Q: The target is a helix-turn-helix transcriptional regulator from Oscillospiraceae: MGTKTIGVVIKRFREKQRLSQEVLSGLANIDRSHLSKIELGLRSPTVNVLYKIADALNIKASDILIEAEKEECEEECLDKSAHKNRS

The starting nanobody, numbered sequentially along its chain, is: QVQLQESGGGLVQPGGSLRLSCAASGRLSSNTQNSWFRQAPGKEREFVAVAKTRRDSTFYADSVQGRFTVSRDDAKNTVYLQMNSLKPEDTAVYYCAIFDFLPGGSHDDYWGQGTQVTVSA

Folding the sequences together gives this model.
């Protein structure tokens, strides 16, 4: 599970809820710059920070992780299919 | 299908107060995001306030902090925006948005039609 994938998923949930980074970070009681770095994949959230973000998004932390695992699986599956087809 | 009906807008003098209401028709879950946005002529829609029913958390745009209060009455299925100490720059069409969260992290989005607030001498 890459730090970049978790950040992309968090950003997607936030944007679907029409929340700015300022609003989400305020609701989660974390720094906006910290949220920005997490979304950009420059920083990995701790478990505690992940729970704060999920709570502020009205979802479970597991919802974020499930979506991130789906994204990594889809990328991996596409890559494996492309290499297999060349064989 | 849930529909939102906004009311309470109008013309008010600077320093005055208004209370906007947003009544939802139909069933909503216990897990909602209740937001107010506004759009002034020639400007993009901007965030005003949000109330989340989980943990009763709220957040306000800097421009309205301390003057506006968002709240929800579950029994009436209604969201309110109490606007005090109104200024001419608060003049805008105000939109209510209620997002109703579903299992798995998705949500249904409901928007009101907008109600005009004009703050003028």
């Amino acid at each position: 599970m890459g730090t970049k994938t978790i950040g992309v998923v968090i950003k997607r949930f936030r944007e679907k809820q029409r929340l700015s980074q300022e609003v989400l970070s305020g609701l989660a009681n974390i720094d906006r710059s910290h949220l920005s770095k997490i979304e950009l994949g420059l920083r990995s959230p701790t478990v505690n920070v992940l729970y704060k973000i999920a709570d502020a998004l009205n979802i479970k932390a597991s919802d974020i992780l499930i979506e991130a695992e789906k994204e990594e699986c889809e990328e991996e599956c596409l890559d494996k299919s492309a290499h297999k087809n060349r064989s | 299908q849930v529909q939102l009906q906004e009311s309470g807008g109008g013309l008010v003098q600077p320093g005055g107060s208004l209370r906007l209401s947003c009544a939802a028709s139909g069933r909503l879950s216990s897990n909602t995001q209740n937001s107010w946005f506004r759009q002034a002529p020639g400007k993009e829609r901007e965030f005003v306030a949000v109330a989340k029913t989980r943990r009763d958390s709220t957040f306000y745009a800097d421009s309205v902090q301390g003057r506006f209060t968002v709240s929800r009455d579950d029994a009436k299925n209604t969201v309110y925006l109490q606007m005090n100490s109104l200024k001419p720059e608060d003049t805008a069409v105000y939109y209510c948005a209620i997002f109703d969260f579903l299992p798995g992290g998705s949500h249904d989005d409901y928007w009101g039609q907008g109600t005009q607030v004009t703050v003028s001498a």

A: All structures and binding effects here are computational predictions, with no experimental measurements behind them.

Q: Should the T32Y, K52T mutant be considered a downgrade from the starting nanobody?

A: No, it is a predicted upgrade and becomes the parent sequence. In CDR2, K52 hydrogen-bonds to target Q17 and the A56 backbone; the shorter T52 instead rests against target L27 and N58. The backbones of Y32 in CDR1, T53 and R54 all gain hydrogen bonds to N58. Closer seating around N58 may explain the gain, though neither mutation can be credited alone.

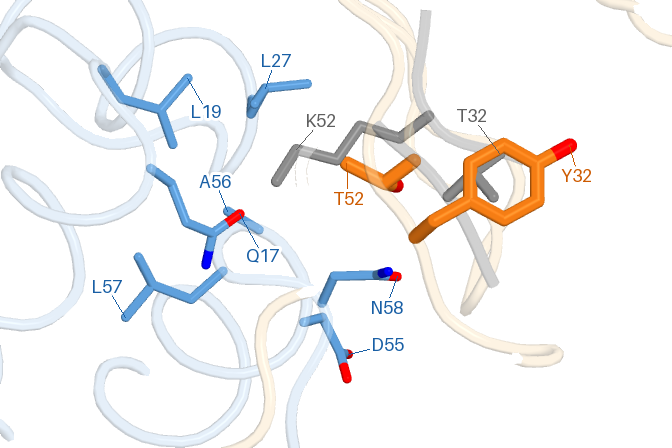
K52T and T32Y near target Q17, L27, A56 and N58, with old side chains gray, new ones orange and target residues blue. These views use one predicted model apiece and draw its polar contacts as dashes; the text goes by what most predictions agree on, which may be fewer bonds.

Q: True or false: R54D with P103I would outperform the parent sequence.

A: False, it is predicted to underperform badly, with no reliable bound structure. Binder R54 forms a salt bridge with target D55 and lies along N58, I59 and K60, while P103 in CDR3 sits against target F13, I59 and D63. Aspartate might repel D55, and losing proline might loosen the loop.

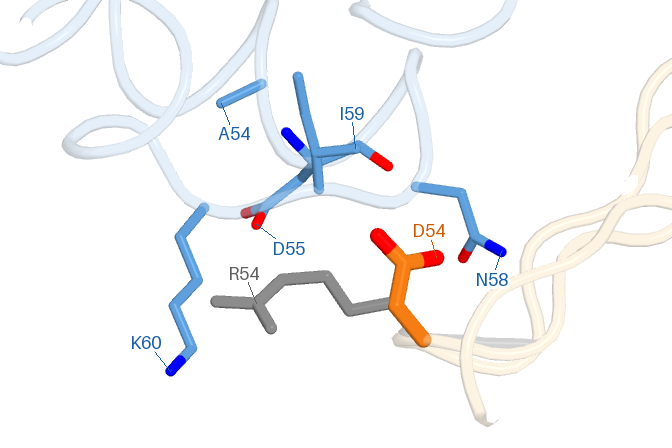
R54D beside target D55, N58, I59 and K60, overlaid on the parent's pose.

Q: Will the target be bound less tightly after R54V and H107D?

A: Yes, far less tightly in the prediction, which finds no convincing pose. Valine branches near the backbone and may lack the reach to cover target N58 and I59. In CDR3, aspartate also replaces the ring that touches target K16. Either could be responsible.

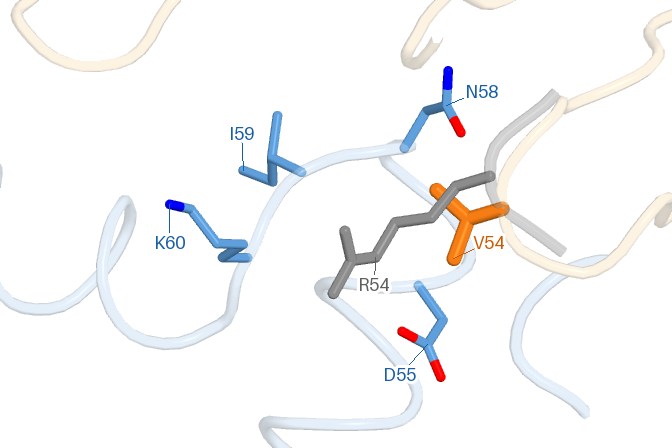
R54V with target D55, N58, I59 and K60.

Q: Could S57L weaken the interaction?

A: Unlikely; it is predicted to strengthen it and is carried forward. This CDR2 serine only grazes target L27, whereas leucine packs against L27, D55 and A56. The larger nonpolar side chain probably covers surface that serine leaves exposed.

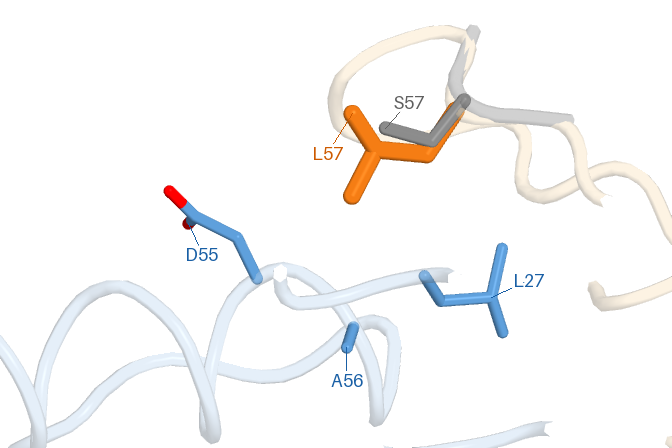
S57L with target L27, D55 and A56.

Q: Is Q33L with D109E a downgrade?

A: No, a predicted upgrade, and both join the parent sequence. In CDR1, position 33 trades a hydrogen bond to the target's Q17 backbone for nonpolar contact with L19. In CDR3, glutamate keeps the salt bridge to target R18 and, being one carbon longer, also packs against it. Both changes plausibly help.

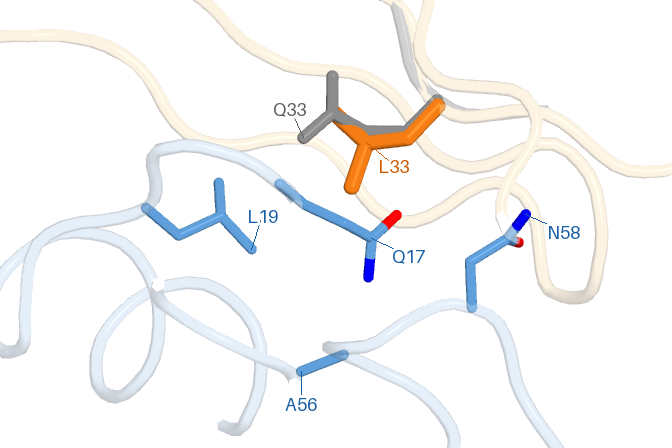
Q33L with target Q17, L19, A56 and N58.

Q: True or false: F101L with E109D would beat the parent sequence.

A: False, it is expected to fall far short. The CDR3 ring of F101 spans target F13, K16, Q17 and I59; leucine keeps only I59, and binder P103 loses its contacts too. D109 retains the salt bridge to target R18 without the packing. The ring may help hold the loop in place.

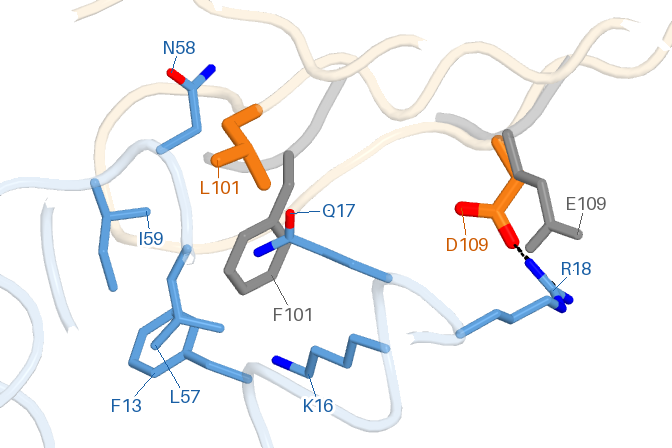
F101L and E109D with target F13, K16, Q17, R18 and I59.

Q: Will binding be less tight after F99L?

A: Yes, less tight, as modelled. Leucine at this CDR3 position still touches target Q17 and R18, but binder L33 shifts from target L19 to Q17, and E109 stops packing on R18. The flat ring seems to help position its neighbors.

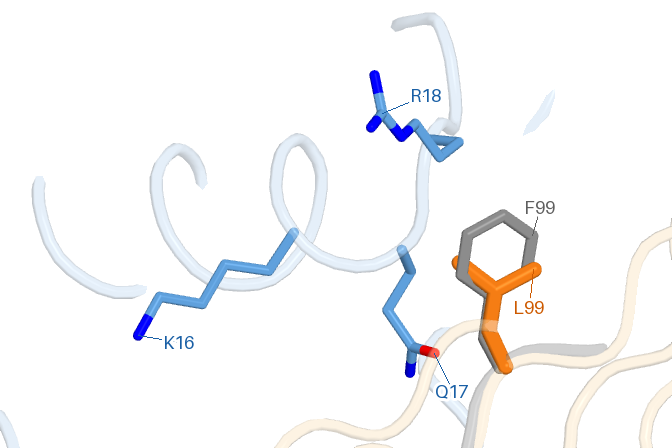
F99L with target K16, Q17 and R18.

Q: Could F101I with E109Y weaken the interaction?

A: Yes, it is predicted to. Isoleucine meets target N58 instead of the patch around F13. Tyrosine lies against target R18 but, being neutral, cannot form the salt bridge. Binder Y32 also loses its hydrogen bond to N58, suggesting a wider shift.

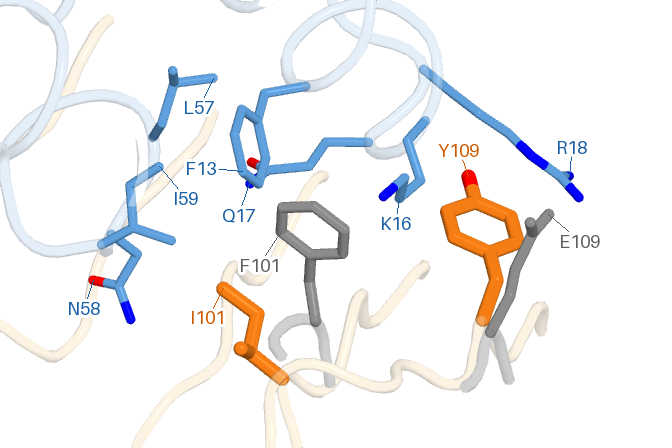
F101I and E109Y with target F13, Q17, R18, N58 and I59.

Q: Should R54K with T58D count as a downgrade?

A: Yes, a large predicted downgrade, with no dependable pose. Lysine preserves the positive charge near target D55, yet that does not rescue the pair. Binder T58 only brushes target L27, and an aspartate beside that nonpolar residue may be costly.

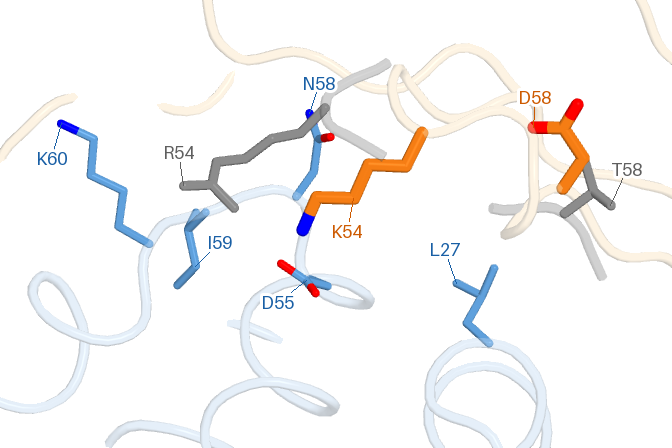
R54K and T58D near target L27, D55 and N58, overlaid on the parent's pose.

Q: True or false: N31T with T52E would outperform the parent sequence.

A: False, it is predicted to do much worse, and no clear complex emerges. Binder N31 in CDR1 hardly touches target N58, while T52 is tucked against L27 and N58. Putting a longer, negatively charged side chain there is the likelier problem, though it is not tested alone.

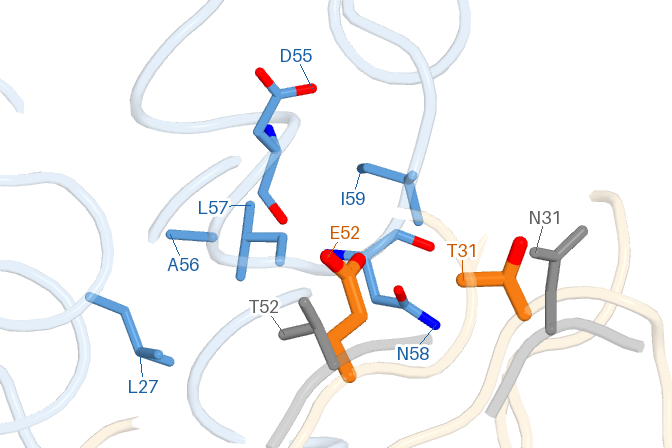
T52E and N31T near target L27 and N58, overlaid on the parent's pose.

Q: Will the target be held less tightly after R54L?

A: No, about equally tightly by prediction, and the parent sequence keeps R54. Leucine loses the salt bridge to target D55, the K60 contact and the hydrogen bond to I59. It retains the backbone hydrogen bond to N58 and packing on N58 and I59. Those contacts appear to matter more than charge, so the earlier results cannot simply be blamed on a lost salt bridge.

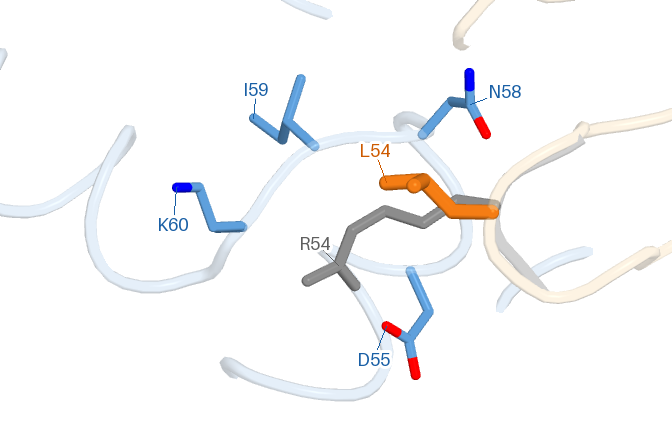
R54L with target D55, N58, I59 and K60.

Q: Could L33F with F59P weaken the interaction?

A: Yes, severely, according to a prediction that yields no trustworthy pose. Binder F59 in CDR2 lies across V23, G26 and L27 of a target helix. Proline removes that broad ring and constrains the backbone, while phenylalanine at 33 may crowd target L19.

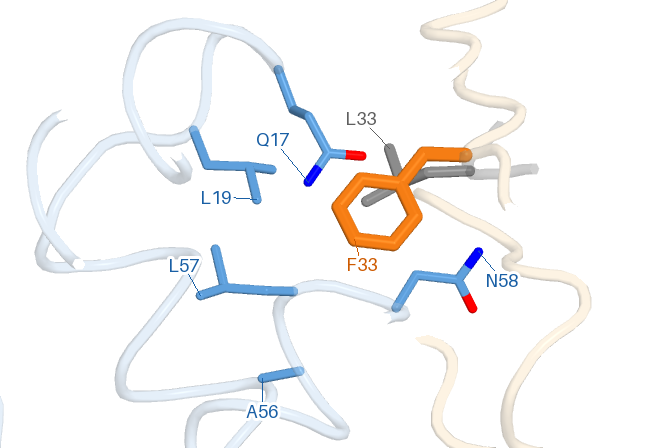
L33F near target Q17, L19 and N58, overlaid on the parent's pose.

Q: Is R55Y with F101M a downgrade?

A: Yes, a large one in the model. In CDR2, R55 packs against target D55 and pairs with its charge; tyrosine offers only a hydrogen bond. The flexible M101 merely skims the target, and binder T53 loses its hydrogen bond to N58. Both mutations give up contacts, so the cost may be shared.

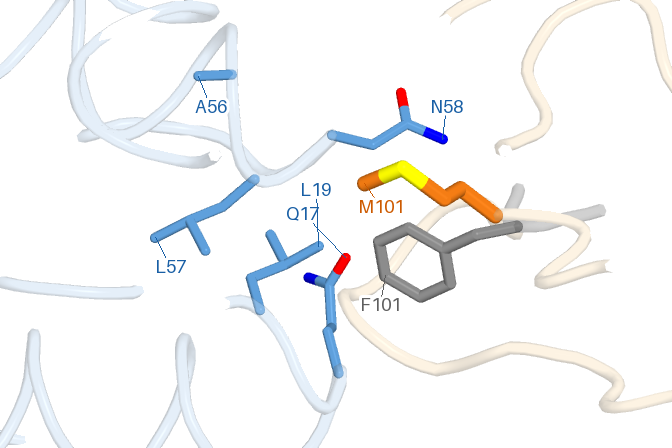
F101M near target Q17, L19 and N58, with the parent overlaid on the mutant's pose.

Q: True or false: T53D with E109W would bind better than the parent sequence.

A: False, it is predicted to bind far worse, without a credible pose. Binder T53 hydrogen-bonds to target N58 through its backbone, which a charged side chain might disturb. Bulky, neutral tryptophan cannot reproduce the salt bridge between E109 and target R18.

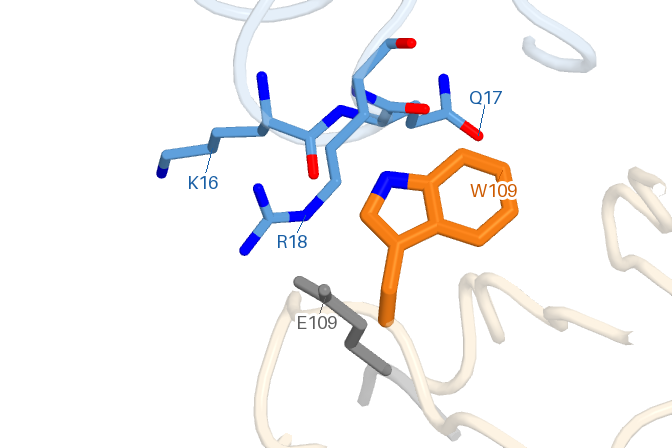
E109W near target K16, Q17 and R18, overlaid on the parent's pose.

Q: Will binding be less tight after F99Y?

A: Yes, it is computed to be less tight. Tyrosine adds a hydrogen bond to the target's Q17 backbone but stops packing on R18. Binder L33, T52 and F101 lose target L19, L27 and F13, respectively. Accommodating the hydroxyl apparently costs more than the new bond returns.

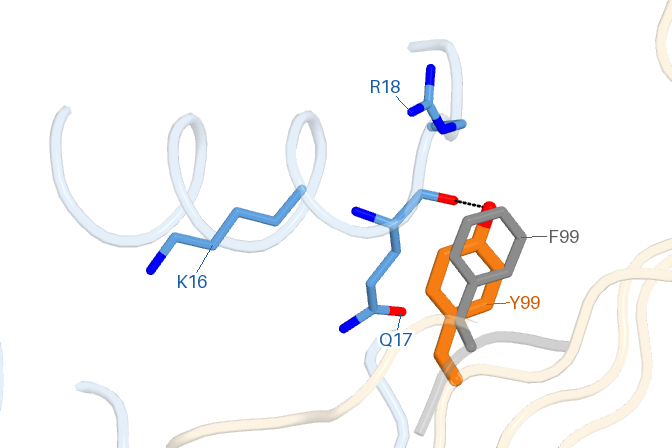
F99Y with target K16, Q17 and R18.

Q: Could Y32L with L57A weaken the interaction?

A: Yes, the prediction is weaker binding. Binder L32 keeps the backbone hydrogen bond to target N58, but alanine at 57 scarcely reaches target L27 and no longer packs on D55. That echoes the original serine, although binder F101 also slips off target F13 and K16.

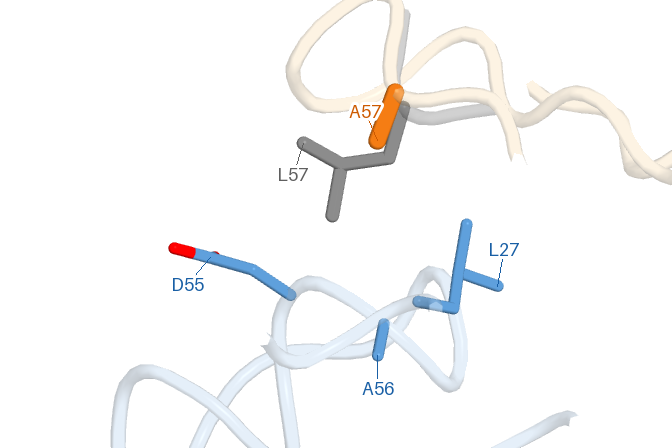
L57A with target L27, D55 and A56.

Q: Should Y32Q with G104N be considered a downgrade?

A: Yes, a large predicted downgrade. Binder Q32 keeps the backbone bond to target N58. G104 in CDR3 only brushes target E67, and asparagine finds no steady partner. These direct contacts explain little, but binder F101 and P103 both leave target F13, so the loop may depend on glycine's flexibility.

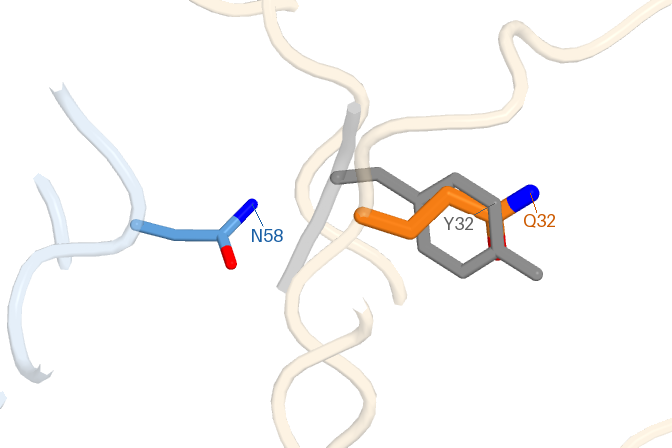
Y32Q with target N58.

Q: True or false: R55K with E109N would outperform the parent sequence.

A: False, it is expected to underperform greatly, with no well-defined complex. Lysine keeps the charge facing target D55 but lacks arginine's flat, multiply bonding tip. Asparagine is shorter than glutamate and offers target R18 no opposite charge. Two salt bridges may suffer at once.

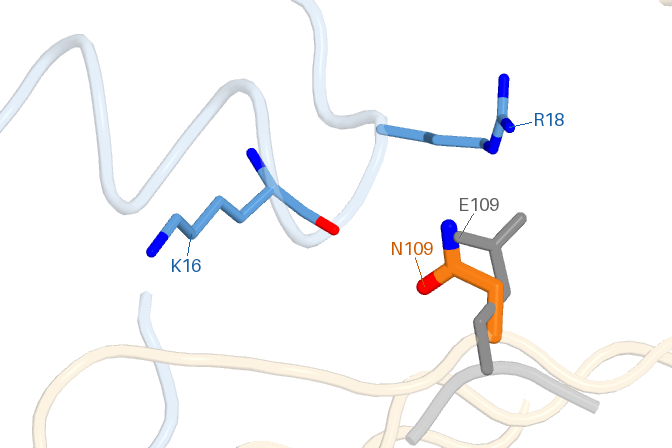
E109N near target K16 and R18, overlaid on the parent's pose.

Q: Will the target be bound less tightly after L33E and F59N?

A: Yes, much less tightly as predicted, and no reliable pose is found. Glutamate brings a charge toward target L19, while asparagine replaces the ring covering target V23, G26 and L27. Polar groups probably suit these nonpolar surfaces poorly.

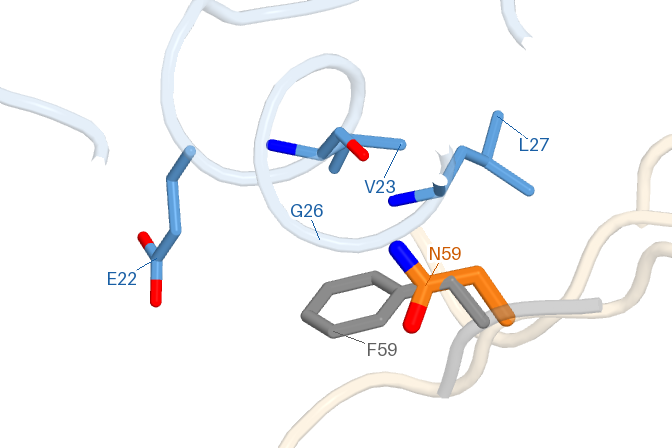
F59N near target E22, V23, G26 and L27, overlaid on the parent's pose.

Q: Which design is best overall?

A: The parent sequence carrying T32Y, Q33L, K52T, S57L and D109E. It is predicted to bind far better than the start, with a confidently modelled interface: QVQLQESGGGLVQPGGSLRLSCAASGRLSSNYLNSWFRQAPGKEREFVAVATTRRDLTFYADSVQGRFTVSRDDAKNTVYLQMNSLKPEDTAVYYCAIFDFLPGGSHDEYWGQGTQVTVSA

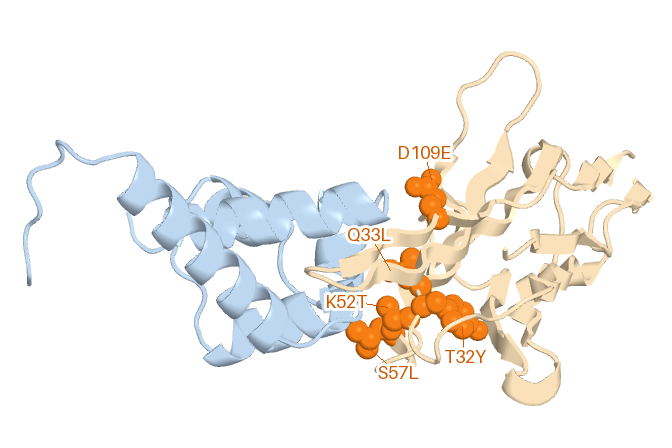
The whole final complex, target pale blue and binder pale orange, with side chains that differ from the start as orange spheres.

Q: What does this target want from a binder?

A: The predictions favor nonpolar cover for target L19, V23 and L27, supplied by binder L33, F47, V50, L57 and F59, with a compact threonine at 52. Target N58 takes backbone hydrogen bonds from binder positions 32, 53 and 54, and either arginine or leucine serves at 54.

In CDR3, they favor phenylalanine at 99 against target Q17 and R18, and F101 with P103 against target F13 and I59. Opposite charges flank the site, with binder R55 meeting target D55 and binder E109 meeting target R18.

The clearest things to avoid are leucine or tyrosine at 99. Paired mutations also argue, less decisively, against replacing F59, F101 or G104, shrinking L57, shortening or neutralizing E109, and putting acidic side chains beside the nonpolar patches.